User: I have a nanobody design against an AlpA family transcriptional regulator from Rhodobacterales. How does it sit on the target?

Target: MTALTNSTAIPAEPPKFSPAALVPNALLRTPDVCAVTGMARPTLYEAMAKGIFPRPIKLGEKSSAWGAAEVNMWCAYRLAGKTEDQLKTLVIELTEARKHCA

Starting design: QVQLVESGGGLVQAGGSLRLSCAASGATSSLDRMTWFRQAPGKEREFVAAVYLLGGMTTYLPSVKGRFTISRDNAKNTVYLQMSSLKPEDTAVYYCGGTDFNSNRTFSNPDYWGQGTQVTVSS

Computed backbone of the complex, before any changes:
Amino acid sequence: MTALTNSTAIPAEPPKFSPAALVPNALLRTPDVCAVTGMARPTLYEAMAKGIFPRPIKLGEKSSAWGAAEVNMWCAYRLAGKTEDQLKTLVIELTEARKHCA
Amino acid sequence: QVQLVESGGGLVQAGGSLRLSCAASGATSSLDRMTWFRQAPGKEREFVAAVYLLGGMTTYLPSVKGRFTISRDNAKNTVYLQMSSLKPEDTAVYYCGGTDFNSNRTFSNPDYWGQGTQVTVSS
């Protein structure tokens, strides 16, 4: 049990968060990412196009996801007040972290 | 400028454990990522582990995942590499690297390097 003892509905209304975002190795789909980041779907796609949010990894031919850790790192940078240029640098780094480091 | 100093290396028997430290000093407020590398004699330097200092995300070389843990002491500007279940193939000089958040470098090619600390794992 993750600490909140008798409640499976912590918010009084349908939550905007995804429980999968609480698991560090989880893979998040677009609705989860929107819920965690607070971005609407068009805003998320625009952020990716601008390079201020990482693009998803492919799980299959038509299936894509993000790592929860990457999304949480992005949120941490936004909460710390990092600029768009700093977010672009973070995105480059996160993308490199996915690849073999030589 | 940032200075990085590694410590904690030494000789250890296979199966043993060792904790490396990387102390950062100078203009450290710009550091976003800290990385451990290692270089065995006659081999190229290879990535071992990295940590993002703000959000705490970590990533590891597959061959050390589950045996090595990178961590940070927020108050001390120090990053650690806890190594366990050590094998002779882990023998190398271990280097600490630091990357600025505004750098166009990645954690795999950091801005700053330490001098290295020797780890020797005997069979």

Reply: It has no pose that the predictions can place with confidence, so there are no starting contacts to rely on. All structures and outcomes here are computed, and none has been measured in an experiment. Each trial changes the best design so far, the incumbent, and is compared with it. Residues are numbered sequentially along each chain, not by an antibody scheme.

User: What does Y52F do, in the binder's CDR2?

Reply: Predicted binding is stronger, and this becomes the incumbent. A defined pose emerges, with F52 resting against target M73, L90 and E93. The change removes only a hydroxyl, which suggests that this largely nonpolar patch prefers a ring without a polar tip.

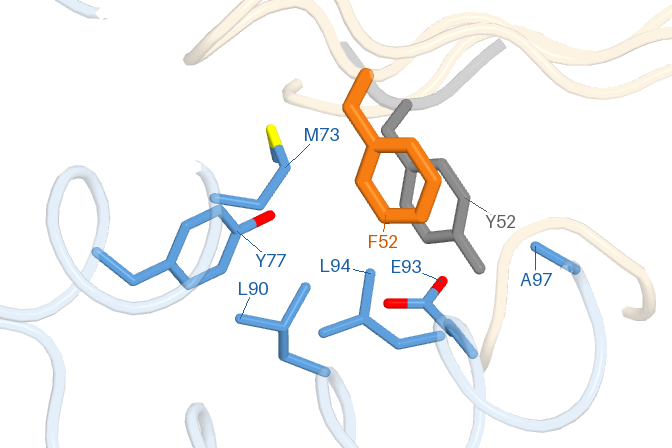
Y52F beside target M73, L90 and E93, with the old side chain gray, the new one orange and target residues blue. Each close-up shows one of several predicted models, with close polar atoms joined by dashes; the discussion ignores those that don't recur across predictions.

User: And S108G, in CDR3?

Reply: It underperforms badly in silico and is dropped. S108 hydrogen-bonds to target E96, and with glycine the binder has no reliable pose. Losing that bond, or loosening the loop, may be more than this design can absorb.

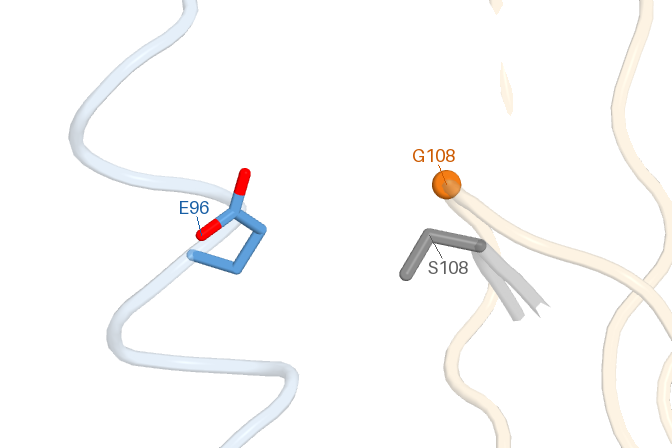
S108G with target E96.

User: What about R33F in CDR1, L54Q in CDR2, and N104K and S108N in CDR3?

Reply: The modelled interaction gets weaker, so the incumbent stays. In it, R33 forms a salt bridge with target E93, L54 lies against target A76 and Y77, N104 grazes target T89, and S108 bonds to target E96. The variant cannot be placed confidently. Removing a charge pair and making a nonpolar contact polar are plausible costs, but neither is isolated.

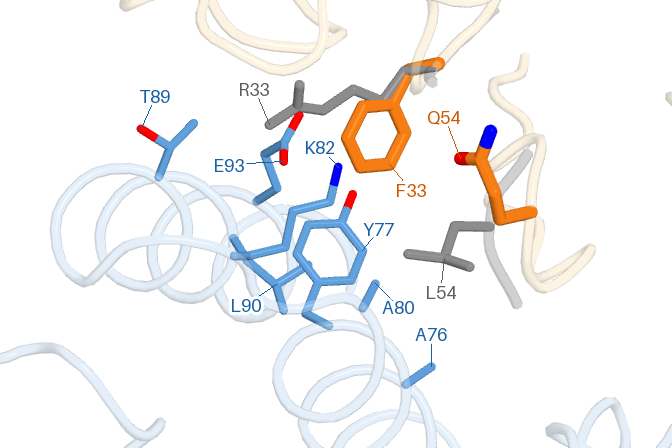
L54Q and R33F, laid onto the earlier design's pose, near target A76, Y77 and E93.

User: How do D32L in CDR1, F52L and G55A in CDR2, and F107A in CDR3 fare together?

Reply: Predicted binding is far weaker, and the set is discarded. D32 hydrogen-bonds to target Y77 and pairs with target K82, F52 covers the patch around target M73, and G55 skims that methionine. F107 packs against target E93 and E96, with a backbone hydrogen bond to E93. No dependable pose remains. Shrinking two aromatic side chains could leave gaps, though the blame cannot be divided.

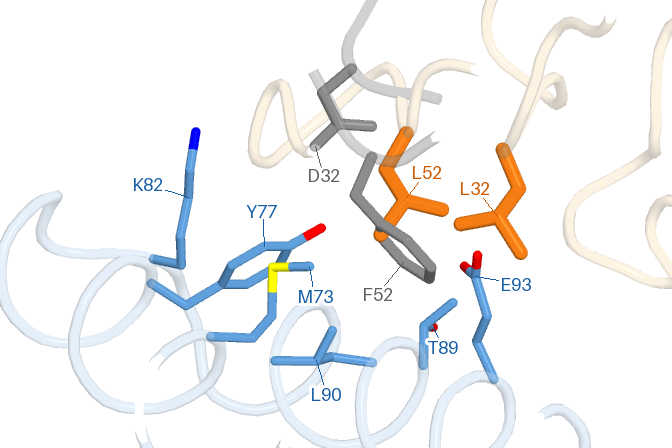
F52L and D32L among target M73, Y77, K82 and L90.

User: What happens with F107P alone?

Reply: This is expected to be a much weaker binder and is not kept. Its placement becomes uncertain. Proline has neither the aromatic ring that meets target E93 and E96 nor a backbone NH, so it may disrupt both the packing and the backbone bond to E93.

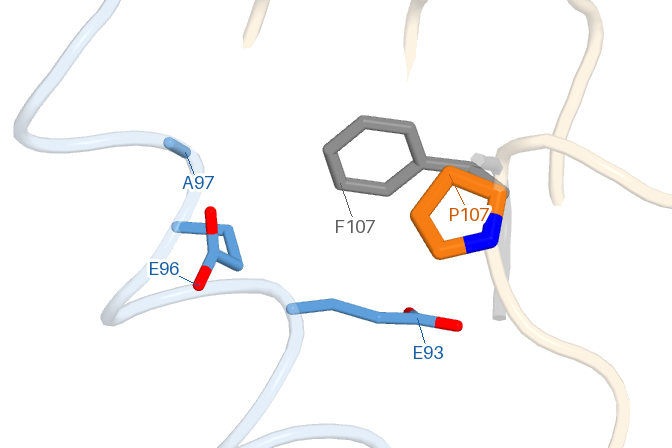
F107P near target E93, E96 and A97.

User: And R33K?

Reply: It outperforms the incumbent in silico and replaces it. Lysine keeps arginine's packing and salt bridge with target E93. Elsewhere, binder T59 gains a hydrogen bond to target H100, while binder L54 leaves target A76. The smaller charged group may let the binder settle differently while preserving the charge pair.

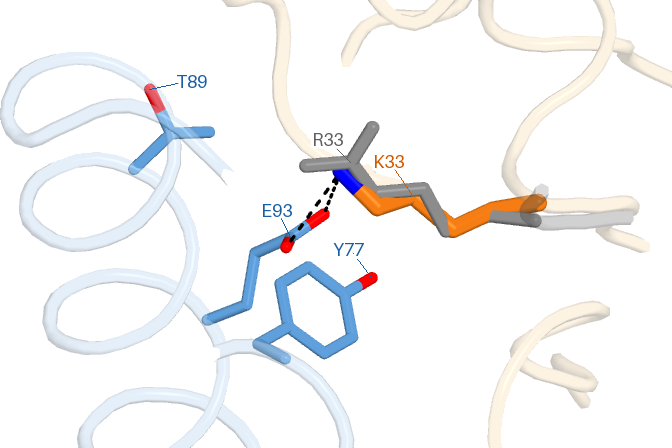
R33K with target Y77, T89 and E93.

User: What does L54I do?

Reply: The modelled interaction gets stronger, and I54 is carried forward with F52 and K33. Leucine touches target Y77, A80 and K82, whereas isoleucine sits on target A76 and Y77. Branching nearer the backbone may fit this helix surface more snugly.

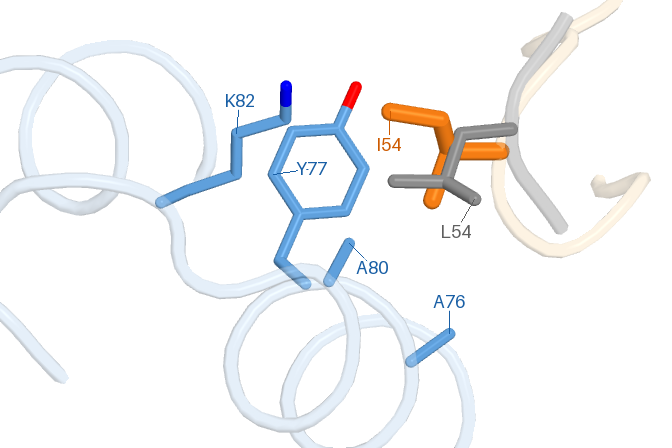
L54I beside target A76, Y77, A80 and K82.

User: How about F101P, in CDR3?

Reply: Predicted binding is about the same, so F101 stays. Phenylalanine leans on target K82 and makes a backbone hydrogen bond to target Q86. Proline instead packs against Q86, and binder N102 gains a hydrogen bond to that residue, perhaps offsetting the loss.

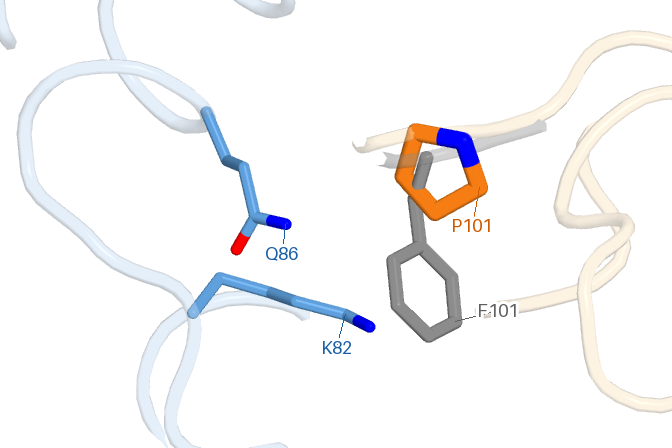
F101P with target K82 and Q86.

User: What comes of K33Y, I54M, G55I and F101Q together?

Reply: The variant is expected to be a far weaker binder and is set aside. It has no trustworthy pose. The changes remove the charge that pairs with target E93, reshape the contact with target A76 and Y77, add bulk near target M73, and take the ring away from target K82. Any of these could contribute.

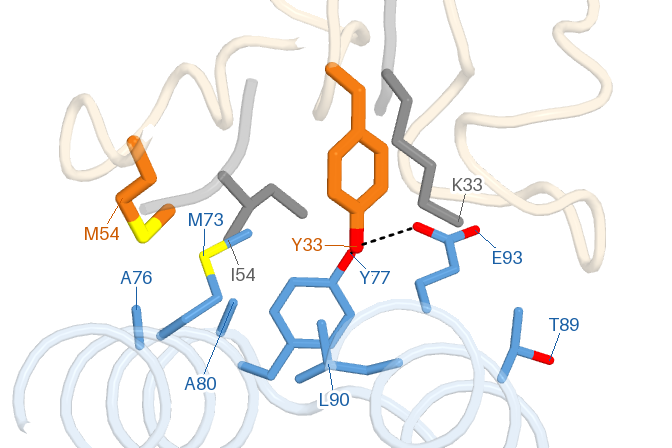
K33Y and I54M near target A76, Y77 and E93.

User: What does F107P do now that K33 and I54 are present?

Reply: Predicted binding is again far weaker, and F107 stays. This time there is a pose to read. Proline still touches target E93 but loses the backbone bond to it, along with the packing against target E96 and H100. Binder T59, P62 and T106 also lose their packing against target A97, H100 and E93, respectively, suggesting that the disturbance spreads along the helix.

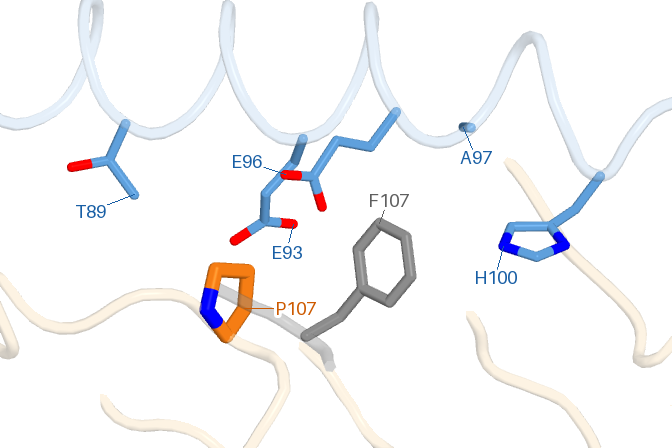
F107P beside target E93, E96 and H100.

User: And K33M?

Reply: The modelled interaction gets much weaker, so lysine is retained. Its salt bridge and packing with target E93 give way to an uncertain pose. Methionine is similar in size but neutral, which points to the positive charge as the feature that matters.

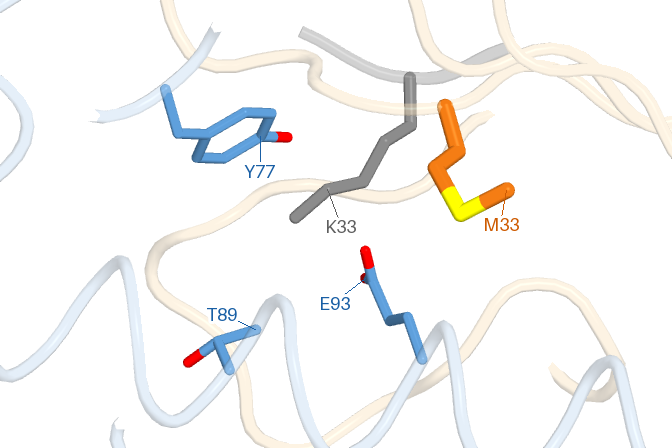
K33M with target Y77, T89 and E93.

User: What about I54F, G55S, G56L and T59S, all in CDR2?

Reply: They underperform by a wide margin in silico, and none is kept. In the incumbent, I54 rests on target A76 and Y77, both glycines brush target M73, and T59 meets target A97 and hydrogen-bonds to target H100. The variant finds no convincing pose. Larger residues at 54 to 56 might crowd or bend the loop, but their effects are not separated.

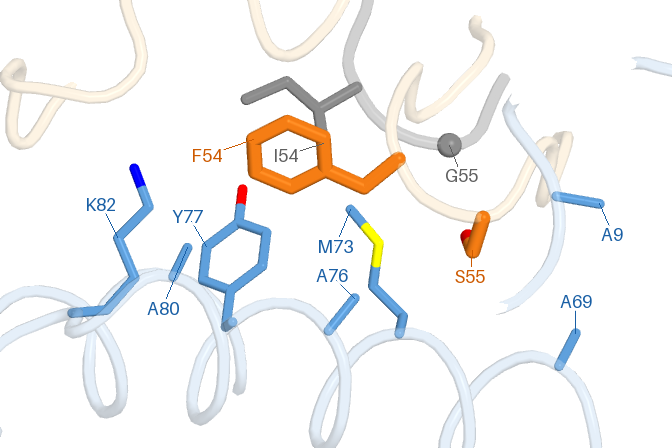
I54F and G55S near target M73, A76 and Y77.

User: How does D32S fare with N104S, R105L and F107L in CDR3?

Reply: Predicted binding is much weaker, leaving the incumbent in place. S32 only grazes target Y77, where aspartate makes a hydrogen bond, and S104 gives up asparagine's faint contacts. L107 just reaches target E96, without phenylalanine's packing or backbone bond to target E93. Binder F101 also loses its bond to target Q86. There are gains, including L105 against target T89 and I92, but they apparently do not cover the losses.

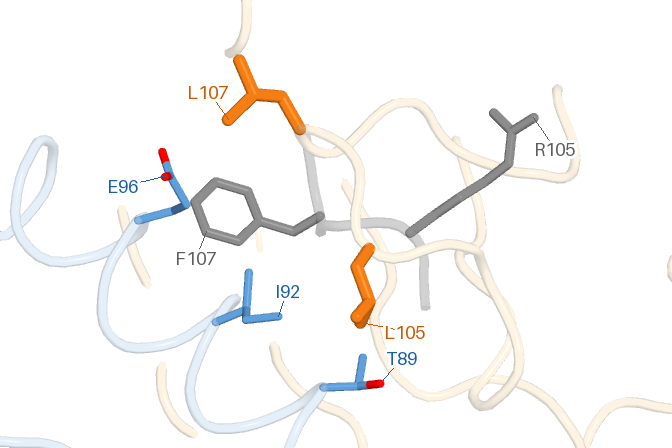
F107L and R105L, with the old binder laid onto the new pose, near target T89, I92 and E96.

User: And D32L, T59Y, F107P and S108G together?

Reply: This is expected to be a stronger binder, and it becomes the incumbent. L32 hydrogen-bonds to target Y77 through the backbone and adds packing against target Y77, T89, L90 and E93. Y59 lies against target A97 and H100, replacing threonine's hydrogen bond to H100. P107 sits on target I92 and E96, and the backbone bond to target E93 now comes from G108.

Elsewhere, binder F52 reaches target L94, I54 gains a backbone bond to target Y77, and T99 meets target E93. Binder K33 and P62 lose some packing, and F101 loses its bond to target Q86.

F107P and S108G each do badly alone on earlier incumbents. Glycine may supply the bond that proline gives up, or L32 and Y59 may carry the gain; this trial cannot distinguish the two.

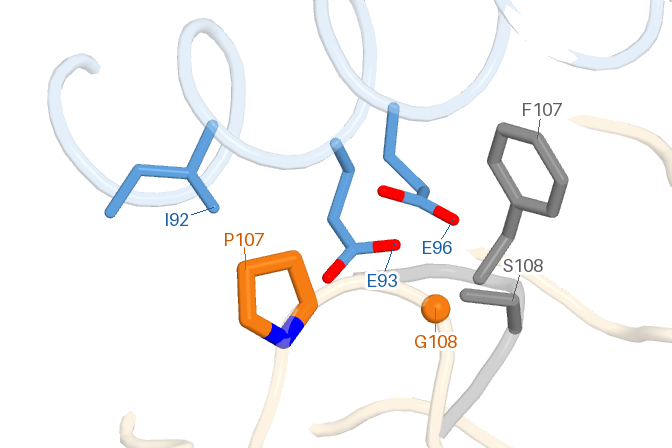
F107P and S108G, with the old binder laid onto the new pose, beside target I92, E93 and E96.

User: What does T99Y do, in CDR3?

Reply: The modelled interaction is essentially unchanged, and T99 stays. Either residue packs against target E93. Binder K33 regains its packing there too, but neither that nor the larger ring brings an evident benefit.

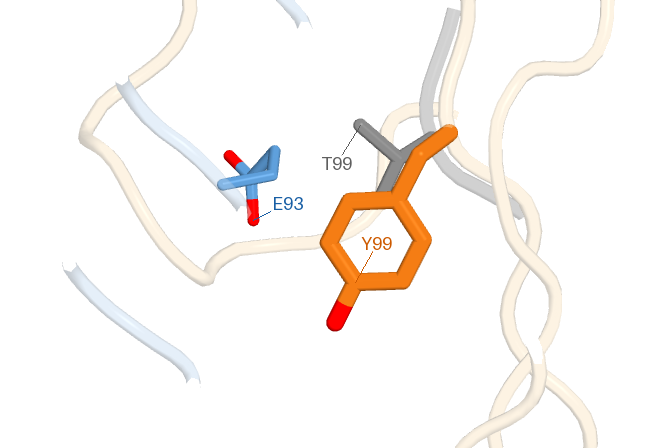
T99Y with target E93.

User: And K33Y alone?

Reply: It underperforms heavily in silico and is rejected. Tyrosine cannot replace lysine's salt bridge to target E93, and the pose becomes unreliable. Together with K33M, this supports a need for positive charge here.

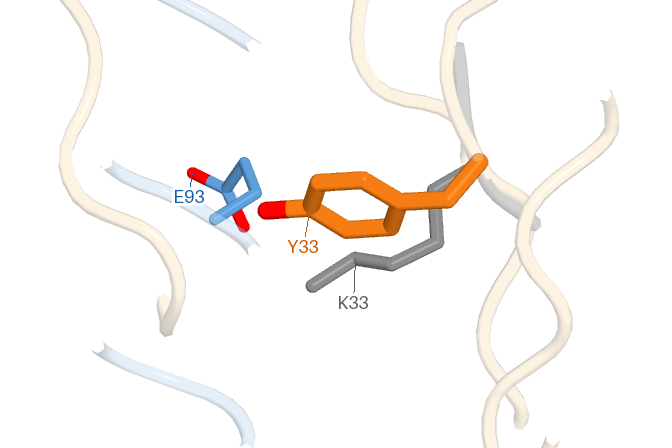
K33Y, laid onto the earlier design's pose, with target E93.

User: What about L32I, I54L, T99V and P107A?

Reply: Predicted binding is roughly level, so the incumbent holds. I32 keeps the packing against target Y77, T89 and L90, but not the backbone bond or the contact with target E93. L54 retains target Y77 while leaving A76 and A80. V99 still meets target E93, and A107 keeps target E96 but not I92. As a group these nonpolar replacements seem tolerated, though the contacts do not explain why the losses cost so little.

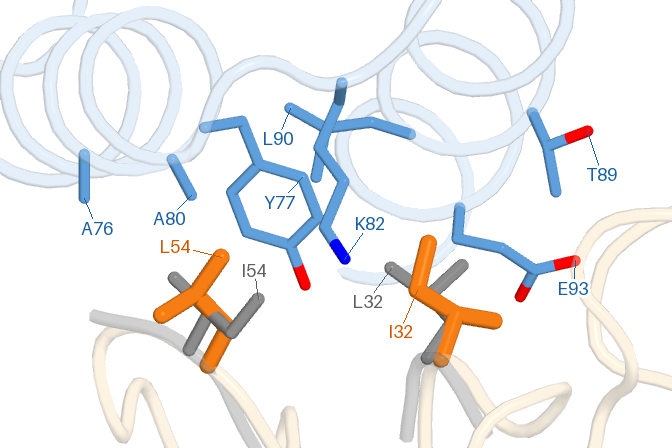
L32I and I54L among target A76, Y77, T89 and L90.

User: Which design is best overall?

Reply: It is the one carrying D32L, R33K, Y52F, L54I, T59Y, F107P and S108G. Its predicted binding is far stronger than the starting design's, and its interface is modelled with confidence.

Final design: QVQLVESGGGLVQAGGSLRLSCAASGATSSLLKMTWFRQAPGKEREFVAAVFLIGGMTYYLPSVKGRFTISRDNAKNTVYLQMSSLKPEDTAVYYCGGTDFNSNRTPGNPDYWGQGTQVTVSS

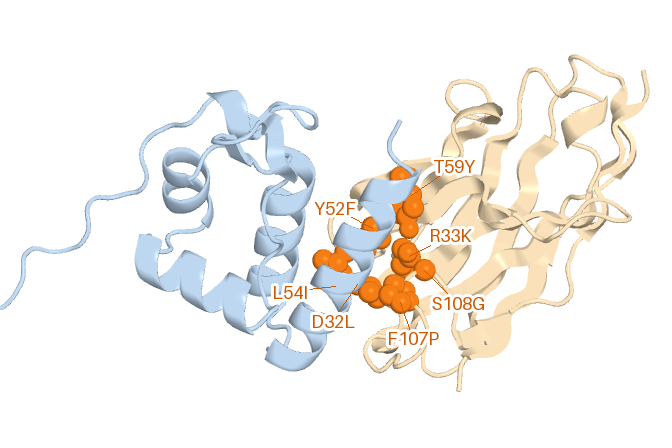
The whole final complex, with the target pale blue, the binder pale orange and side chains that differ from the start as orange spheres.

User: What does this target want from a binder?

Reply: The predictions favor nonpolar cover over a mostly helical surface, with a charge partner for target E93. Binder L32, F52, I54 and M57 cover the patch formed by target M73, A76, Y77, A80, L90 and L94. Single changes favor phenylalanine over tyrosine at 52 and isoleucine over leucine at 54, although leucine is tolerated in one later combination. At binder position 33 they favor a positive side chain, with lysine ahead of arginine.

Around that core, binder Y59 and framework F47 meet target H100, and F101 lies against target Y77, K82 and Q86, though an earlier design tolerates proline there. Binder P107 packs against target I92 and E96, while G108 makes the backbone bond to target E93. Every incumbent with a defined pose appears to keep that bond, from either 107 or 108.

The predictions argue against a neutral residue at 33, against introducing P107 or G108 alone and, less certainly, against added bulk at 54 to 56. Changes at 107 and 108 are best judged in combination, since a substitution that weakens predicted binding alone can belong to a set that strengthens it.